Q: A tryptophan sits on one strand of the binding site on GldH, a gliding motility lipoprotein from Candidatus Peregrinibacteria. How does a 67-residue minibinder meet that surface?

The target, possibly one domain of the protein: MRKLLPVLLMVSGILLSACGKEPEEFPAGTTREDWTEQIDIAMPDGKEITDRVHGKELWFAIAPIYAVSEEPANGVTQAHFFEDGTYLHNLKVNVTRNEESFFYEGWVAKSGDPSEWVSLGHLSSHFGDARHGVQFREKQALRGYLQVKVTRERDDGDPLPGLLLAEGTLKVTERP

The starting binder: MEKYEYEFEFKSDGNVEIAIEVALELIEILAEYRALFDPGKEYEYTAIIKYDSEKKAFDITIYEEEL

Predicted structure:
Amino acid sequence: MRKLLPVLLMVSGILLSACGKEPEEFPAGTTREDWTEQIDIAMPDGKEITDRVHGKELWFAIAPIYAVSEEPANGVTQAHFFEDGTYLHNLKVNVTRNEESFFYEGWVAKSGDPSEWVSLGHLSSHFGDARHGVQFREKQALRGYLQVKVTRERDDGDPLPGLLLAEGTLKVTERP
Amino acid sequence: MEKYEYEFEFKSDGNVEIAIEVALELIEILAEYRALFDPGKEYEYTAIIKYDSEKKAFDITIYEEEL
């Protein structure tokens, strides 16, 4: 009696071995050695957008944002520069919500000297969760500012950058 | 037929789910950009996500191909 039931479970295990092709499944939370995956997307949503207030786009850049401290952070950022001289930067970062006396600030930089960083502004937690963002728009030439930084600032009036939490490097695409 | 390639480095302790989420968000940005500035054109996206355990970073390559 008892032997027959375990044998049936073993047969099911054999059928699972035929699923050796399961490498296409993503191992959640894995911190293994080298790993590779491919994702194909035929068509994300989004068709035509007609609003072109600033004229032709001259260049565009995007990057992932990643943590550089022990605090978790991840996100994406994008920059656009237009014929009319407008620079537009949209920074989105998932970071833990701050205590009330702190805020997150975004920056773009050409160098590691924090006194030369240009502020994108304070990040807002629009949804009241970890999702933070800022949109920066100015008539300003910032082409060489490819480093993006996210800091945590104390609300004490000090204009210099605070604790660096996350960063990324913009990859620029020229447009004809 | 236009074809574009984007390469990114994403420093990480190897969290695959976050790397996939970031790659999908990058694709979404690229697709929104194309819809805005190349109206009437459709694109296919492929993301190749590789973890390099020596660098402790994901290499994310995104191919964008006009249909």

A: All structures and binding effects described here are predicted, and none is measured. The binder's second strand pairs with the target strand running from that tryptophan, W35, to I41. Its helix and first strand cover a sheet face that includes target F60, I62, P64 and V76. This binder is the first template, meaning the best design so far, on which each new one is built.

Q: What do the loop substitutions D13N and G14S do?

A: Predicted binding is about the same, so the template stays. Both original residues only graze target T31, with G14 also near T30. Afterward, N13 brushes target S69 and S14 has no lasting partner.

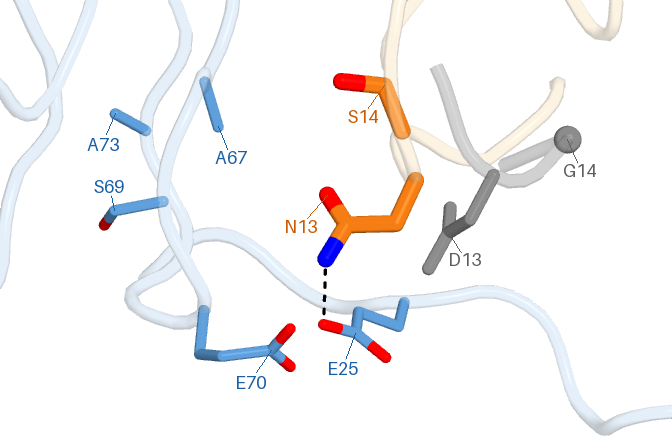
D13N and G14S near target E25, S69 and E70, with the old binder overlaid on the new pose, old side chains gray, new ones orange and target residues blue. Each close-up shows one of several predicted models, with close polar atoms joined by dashes; some don't hold up in repeat predictions, and the text doesn't count them.

Q: And L36D, in the helix?

A: It is computed to be favorable and enters the template. Aspartate rests against target I49 as leucine does, and binder F37 gains contact with target P176. That gain may help, but D36 also lies near the like charge of target E57, so the contacts explain the result only partly.

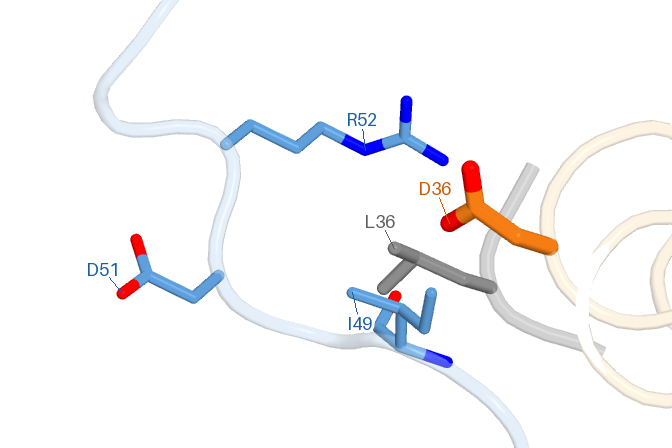
L36D beside target I49, D51 and R52.

Q: How does F8L, on the first strand, fare?

A: This design is a far poorer predicted binder and is dropped. F8 lies against target I62, P64 and K171, whereas the leucine variant has no reliable placement. The broad ring probably covers this patch in a way a smaller, branched side chain cannot.

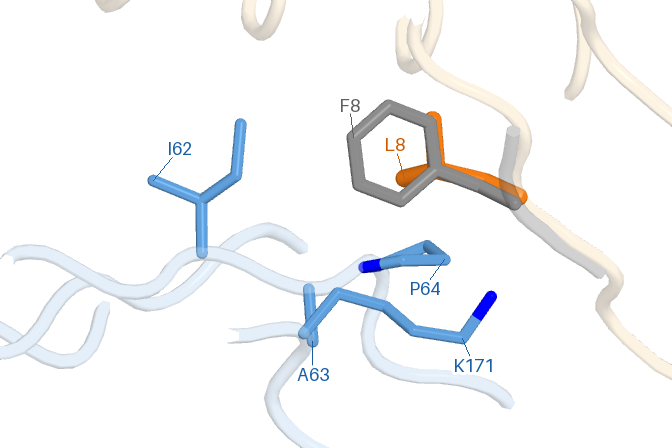
F8L overlaid on the template's pose, with target I62, A63, P64 and K171.

Q: What about L30D with E32Q, both helical?

A: The pair is computed to be strongly unfavorable and is not kept. In the template, L30 sits against target I62 and E32 skims target I49. The variant cannot be placed with confidence. A charge on a hydrophobic patch is a plausible cause, though the two substitutions are not separated.

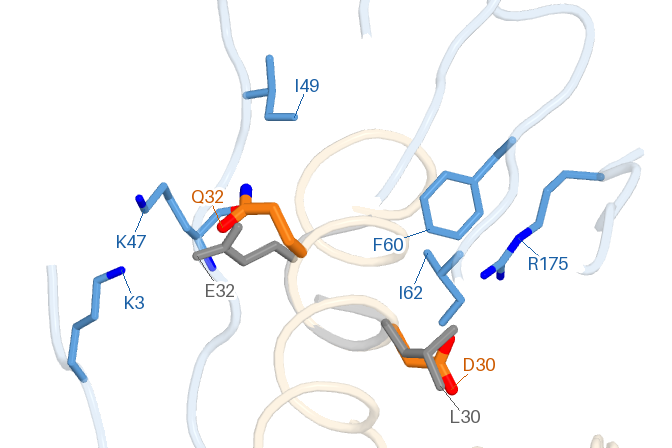
L30D and E32Q overlaid on the template's pose, with target I49, F60 and I62.

Q: What happens with E9Y, on the first strand?

A: It makes a much poorer predicted binder, so E9 stays. The glutamate only brushes target P64 and Y66, yet with tyrosine no dependable pose emerges. Such light contacts do not explain so large a loss.

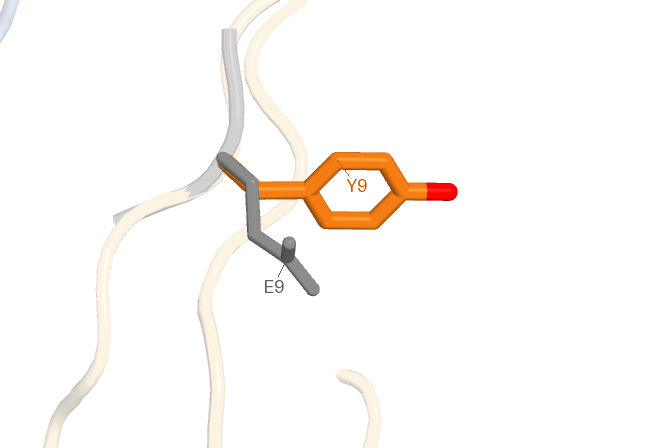
E9Y overlaid on the template's pose, with no target residue close enough to draw.

Q: And Y51W on the second strand, with S53H in the following loop?

A: Together they give a better predicted binder, which becomes the template. Y51 touches target T31 and pairs with the backbone of W35, while S53 hydrogen-bonds to target D34. In the shifted pose, W51 lightly meets target E25, F26 and E33, and H53 has no regular partner. Binder D36 gains a backbone hydrogen bond to target R52, but several other contacts vanish, leaving the reason for the gain unclear.

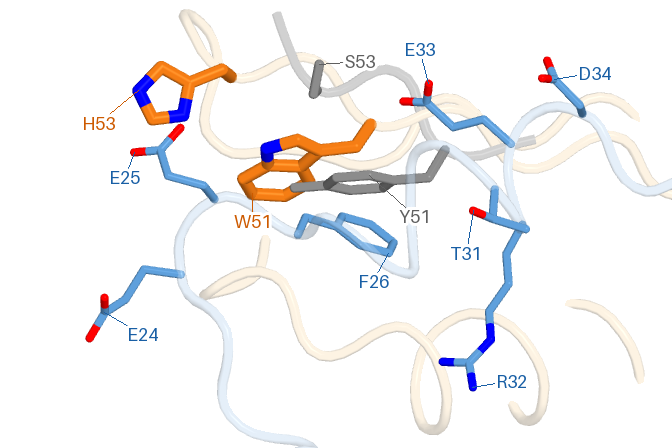
Y51W and S53H among target E25, F26, T31, E33 and D34.

Q: What comes of E9H with K50I, on the first and second strands?

A: They are computed to be very unfavorable, and neither is retained. The binder adopts a different pose, with position 9 grazing target D40 instead of P64 and Y66, and position 50 losing its faint contact with target E33. Either substitution could be responsible.

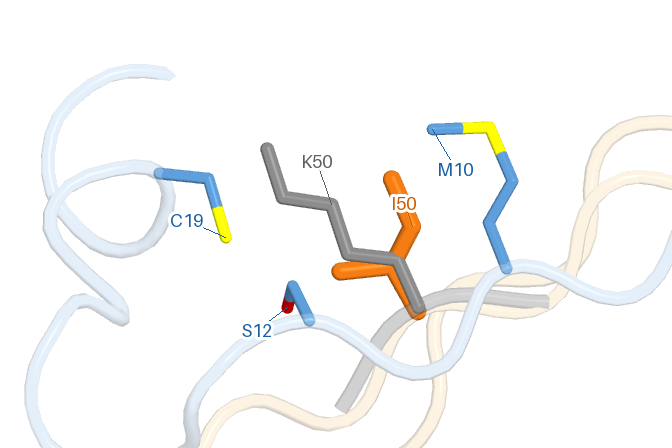
K50I with target M10, S12 and C19, the old binder overlaid on the new pose.

Q: How about L30Y with K50R?

A: The result is a far poorer predicted binder, and the template stands. Y30 still lies on target F60 and I62, while R50 loses the light touch on target E33. The pose shifts, separating binder I29 from target V76 and breaking the bond from D36 to target R52. The bulkier ring may displace the helix, but its effect is not isolated.

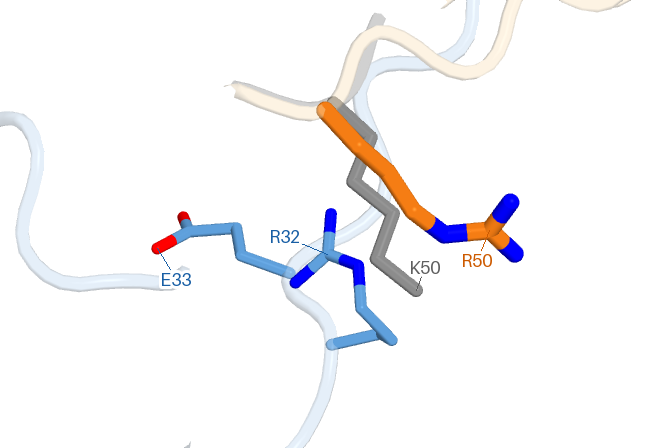
K50R near target R32 and E33.

Q: What does Y45L do on the second strand?

A: It is computed to be roughly neutral and is not adopted. As the pose shifts, its backbone pairing moves from target I39 to I41, and its packing from I41 to M43. Backbone hydrogen bonds need no particular side chain, which may explain the tolerance.

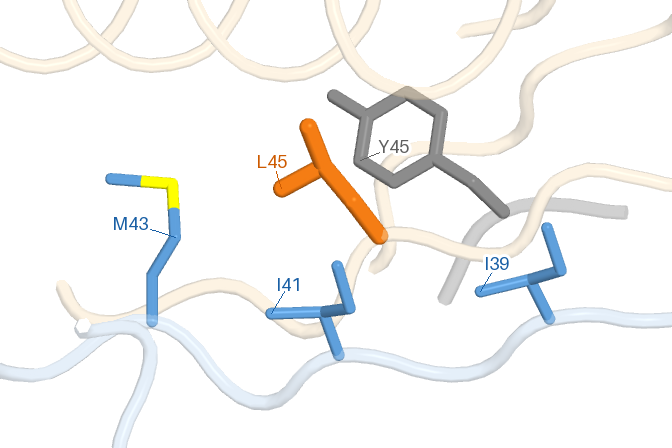
Y45L alongside target I39, I41 and M43.

Q: And F8E with K11I, both on the first strand?

A: That design is a much poorer predicted binder and is set aside. F8 covers target I62, A63, P64 and K171, and K11 leans on target Y66. The variant finds no trustworthy pose. Losing the ring could suffice, as F8L suggests, though K11I may contribute.

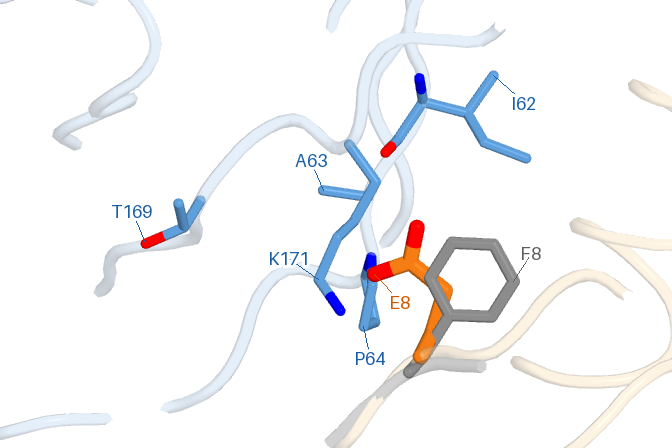
F8E overlaid on the template's pose, with target I62, A63, P64 and K171.

Q: What about Y43Q, on the second strand?

A: Predicted binding hardly changes, and Y43 remains. Tyrosine skims target I41 and M43, while glutamine, in a shifted pose, pairs with the M43 backbone. An added hydrogen bond in a model need not bring a net gain.

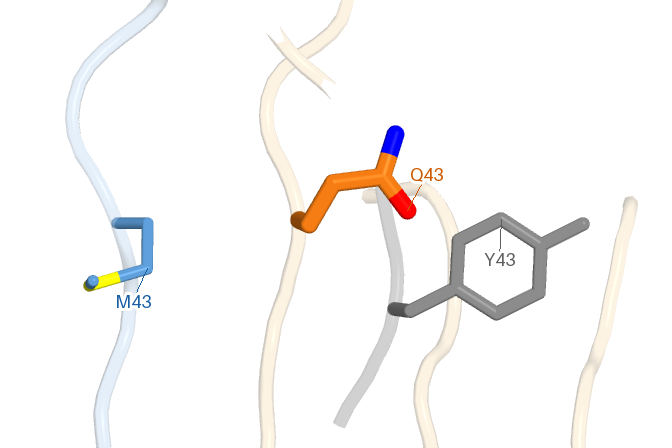
Y43Q next to target M43.

Q: How does Y33R, in the helix, turn out?

A: It is computed to be favorable and joins the template. Tyrosine lies against target E57, F60 and R175. Arginine keeps the first two and forms a salt bridge with E57, and in the shifted pose binder I29 reaches target I62. Arginine probably suits the spot because its long chain can lie on F60 while its tip meets the acid.

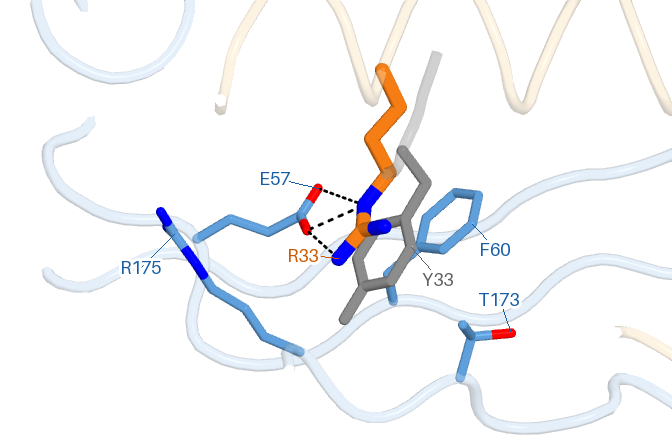
Y33R with target E57, F60, T173 and R175.

Q: And L30G?

A: Glycine is computed to be highly unfavorable, so leucine stays. L30 covers target F60 and I62, and the variant has no convincing placement. Glycine removes that hydrophobic surface and tends to destabilize helices, and either effect could matter.

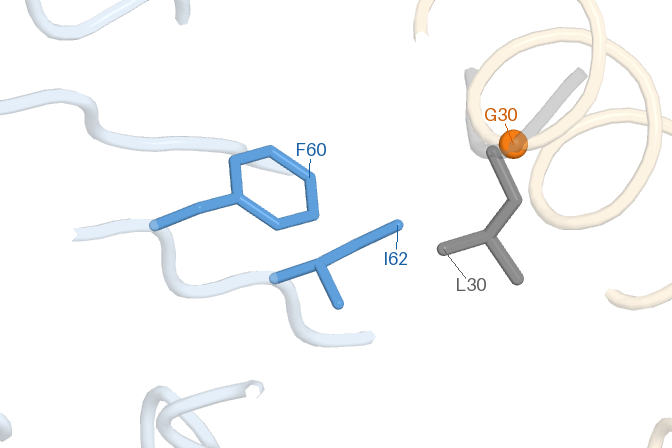
L30G overlaid on the template's pose, with target F60 and I62.

Q: What follows from E9N with D36E?

A: The design is a far poorer predicted binder and is discarded. Position 9 still grazes target P64, and position 36 target I49 and T50, yet the overall pose is different. These contacts offer no explanation, although all three designs replacing E9 fare badly.

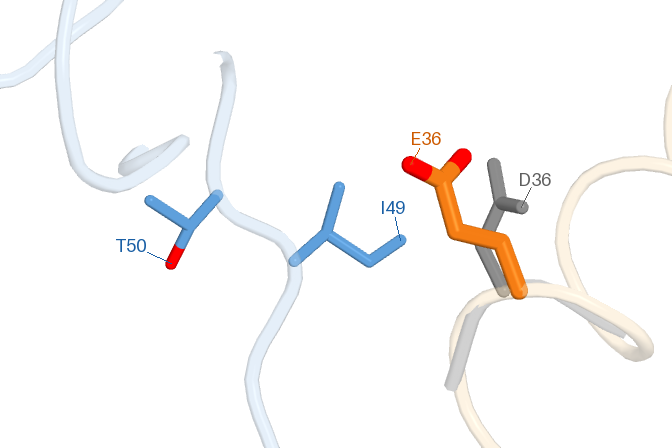
D36E with target I49 and T50, the old binder overlaid on the new pose.

Q: What does A47M do on the second strand?

A: Its computed effect is about neutral, and alanine is kept. A47 touches target I39 and pairs with its backbone, whereas M47 has no persistent contact. The pose shifts and binder F37 picks up target K47 and E48, perhaps offsetting the losses.

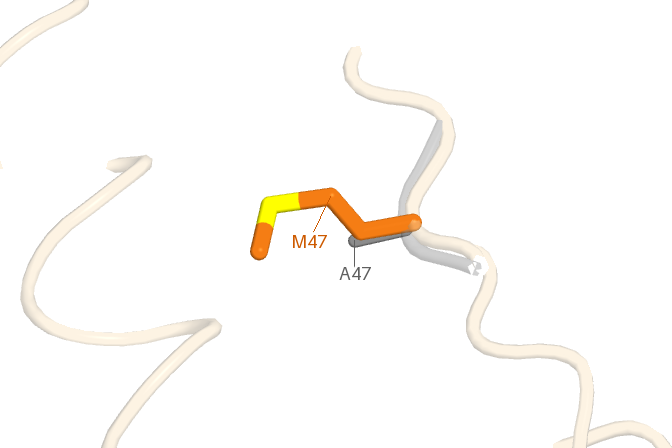
A47M with the old binder overlaid on the new pose and no target residue close enough to draw.

Q: And I29V in the helix, with D38Y in the loop after it?

A: This is a better predicted binder and becomes the template. V29 keeps target I62 and Q78 but gives up F60 and V76. Where D38 has no stable partner, Y38 hydrogen-bonds to target E57 and rests on E57 and P176. Binder R33 and F37 also gain target H80, and F37 gains target F82. The tyrosine's reach is an appealing explanation, but the credit belongs to the pair.

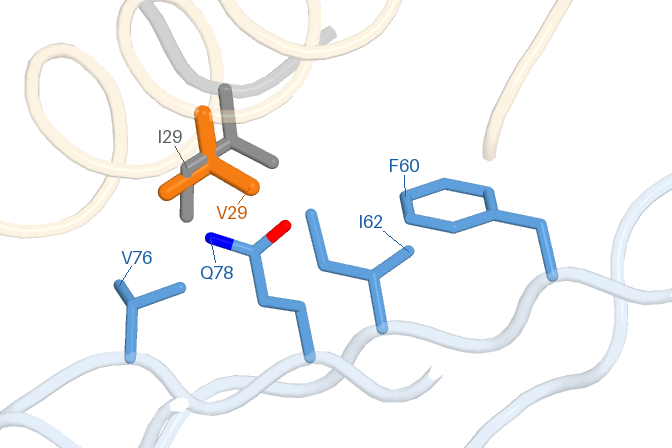
I29V facing target F60, I62, V76 and Q78.

Q: How about F37P, at the end of the helix?

A: It is computed to be unfavorable and is not carried forward. F37 lies on target H80 and F82, while proline holds no contact. The pose shifts, and binder Y38 loses target E57 and P176. Proline removes the aromatic ring and may also redirect the adjoining loop.

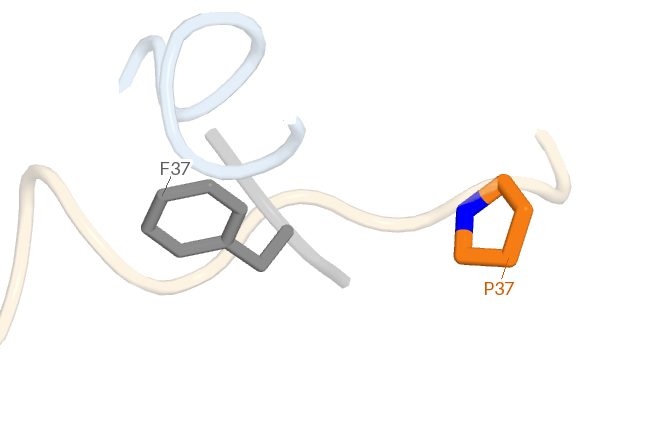
F37P with the old binder overlaid on the new pose and no target residue near enough to show.

Q: What happens with I18R, early in the helix?

A: It yields a much poorer predicted binder, so I18 stays. Both side chains touch target N74. Elsewhere, binder I27 loses target I41 and W51 gains target F26. A long, charged side chain may fit here less well than a compact hydrophobic one, but the contacts do not account for the size of the loss.

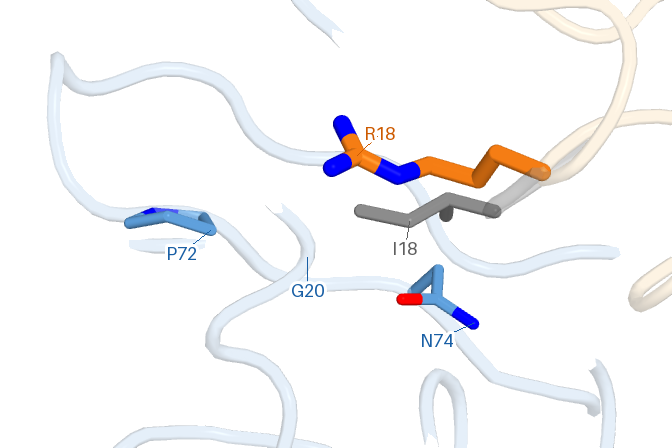
I18R near target G20, P72 and N74.

Q: Which design is best overall?

A: The one carrying I29V, Y33R, L36D, D38Y, Y51W and S53H. It is a far better predicted binder than the start, and its interface is modelled with confidence.

Its sequence: MEKYEYEFEFKSDGNVEIAIEVALELIEVLAERRADFYPGKEYEYTAIIKWDHEKKAFDITIYEEEL

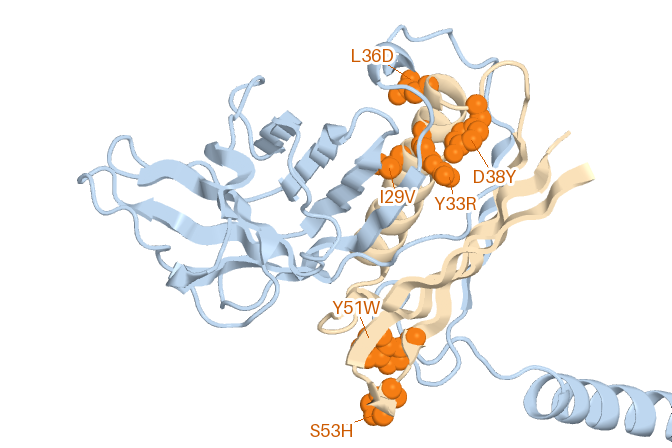
The whole final complex, with the target pale blue, the binder pale orange and side chains that differ from the start as orange spheres.

Q: What does this target want from a binder?

A: The predictions favor hydrophobic cover over target F60, I62 and P64, with phenylalanine at binder position 8 and leucine at 30. Around target E57 they favor arginine at 33 for a salt bridge, and tyrosine at 38, seen only together with valine at 29. Phenylalanine at 37 suits target H80 and F82, and isoleucine is preferred to arginine at 18, beside target N74.

In the best design, binder positions 43, 45, 47, 49 and 51 pair with the target backbone from M43 to W35, while binder V16, I49 and F58 lie against that tryptophan. The substitutions tried at 43, 45 and 47 make little predicted difference. D36 and the W51 and H53 pair are favored for less evident reasons.

The predictions argue against a smaller or charged side chain at 8, glycine at 30, proline at 37 and replacing E9, however light its contacts. Aspartate and tyrosine at 30 are suspect too, although each appears only alongside another substitution.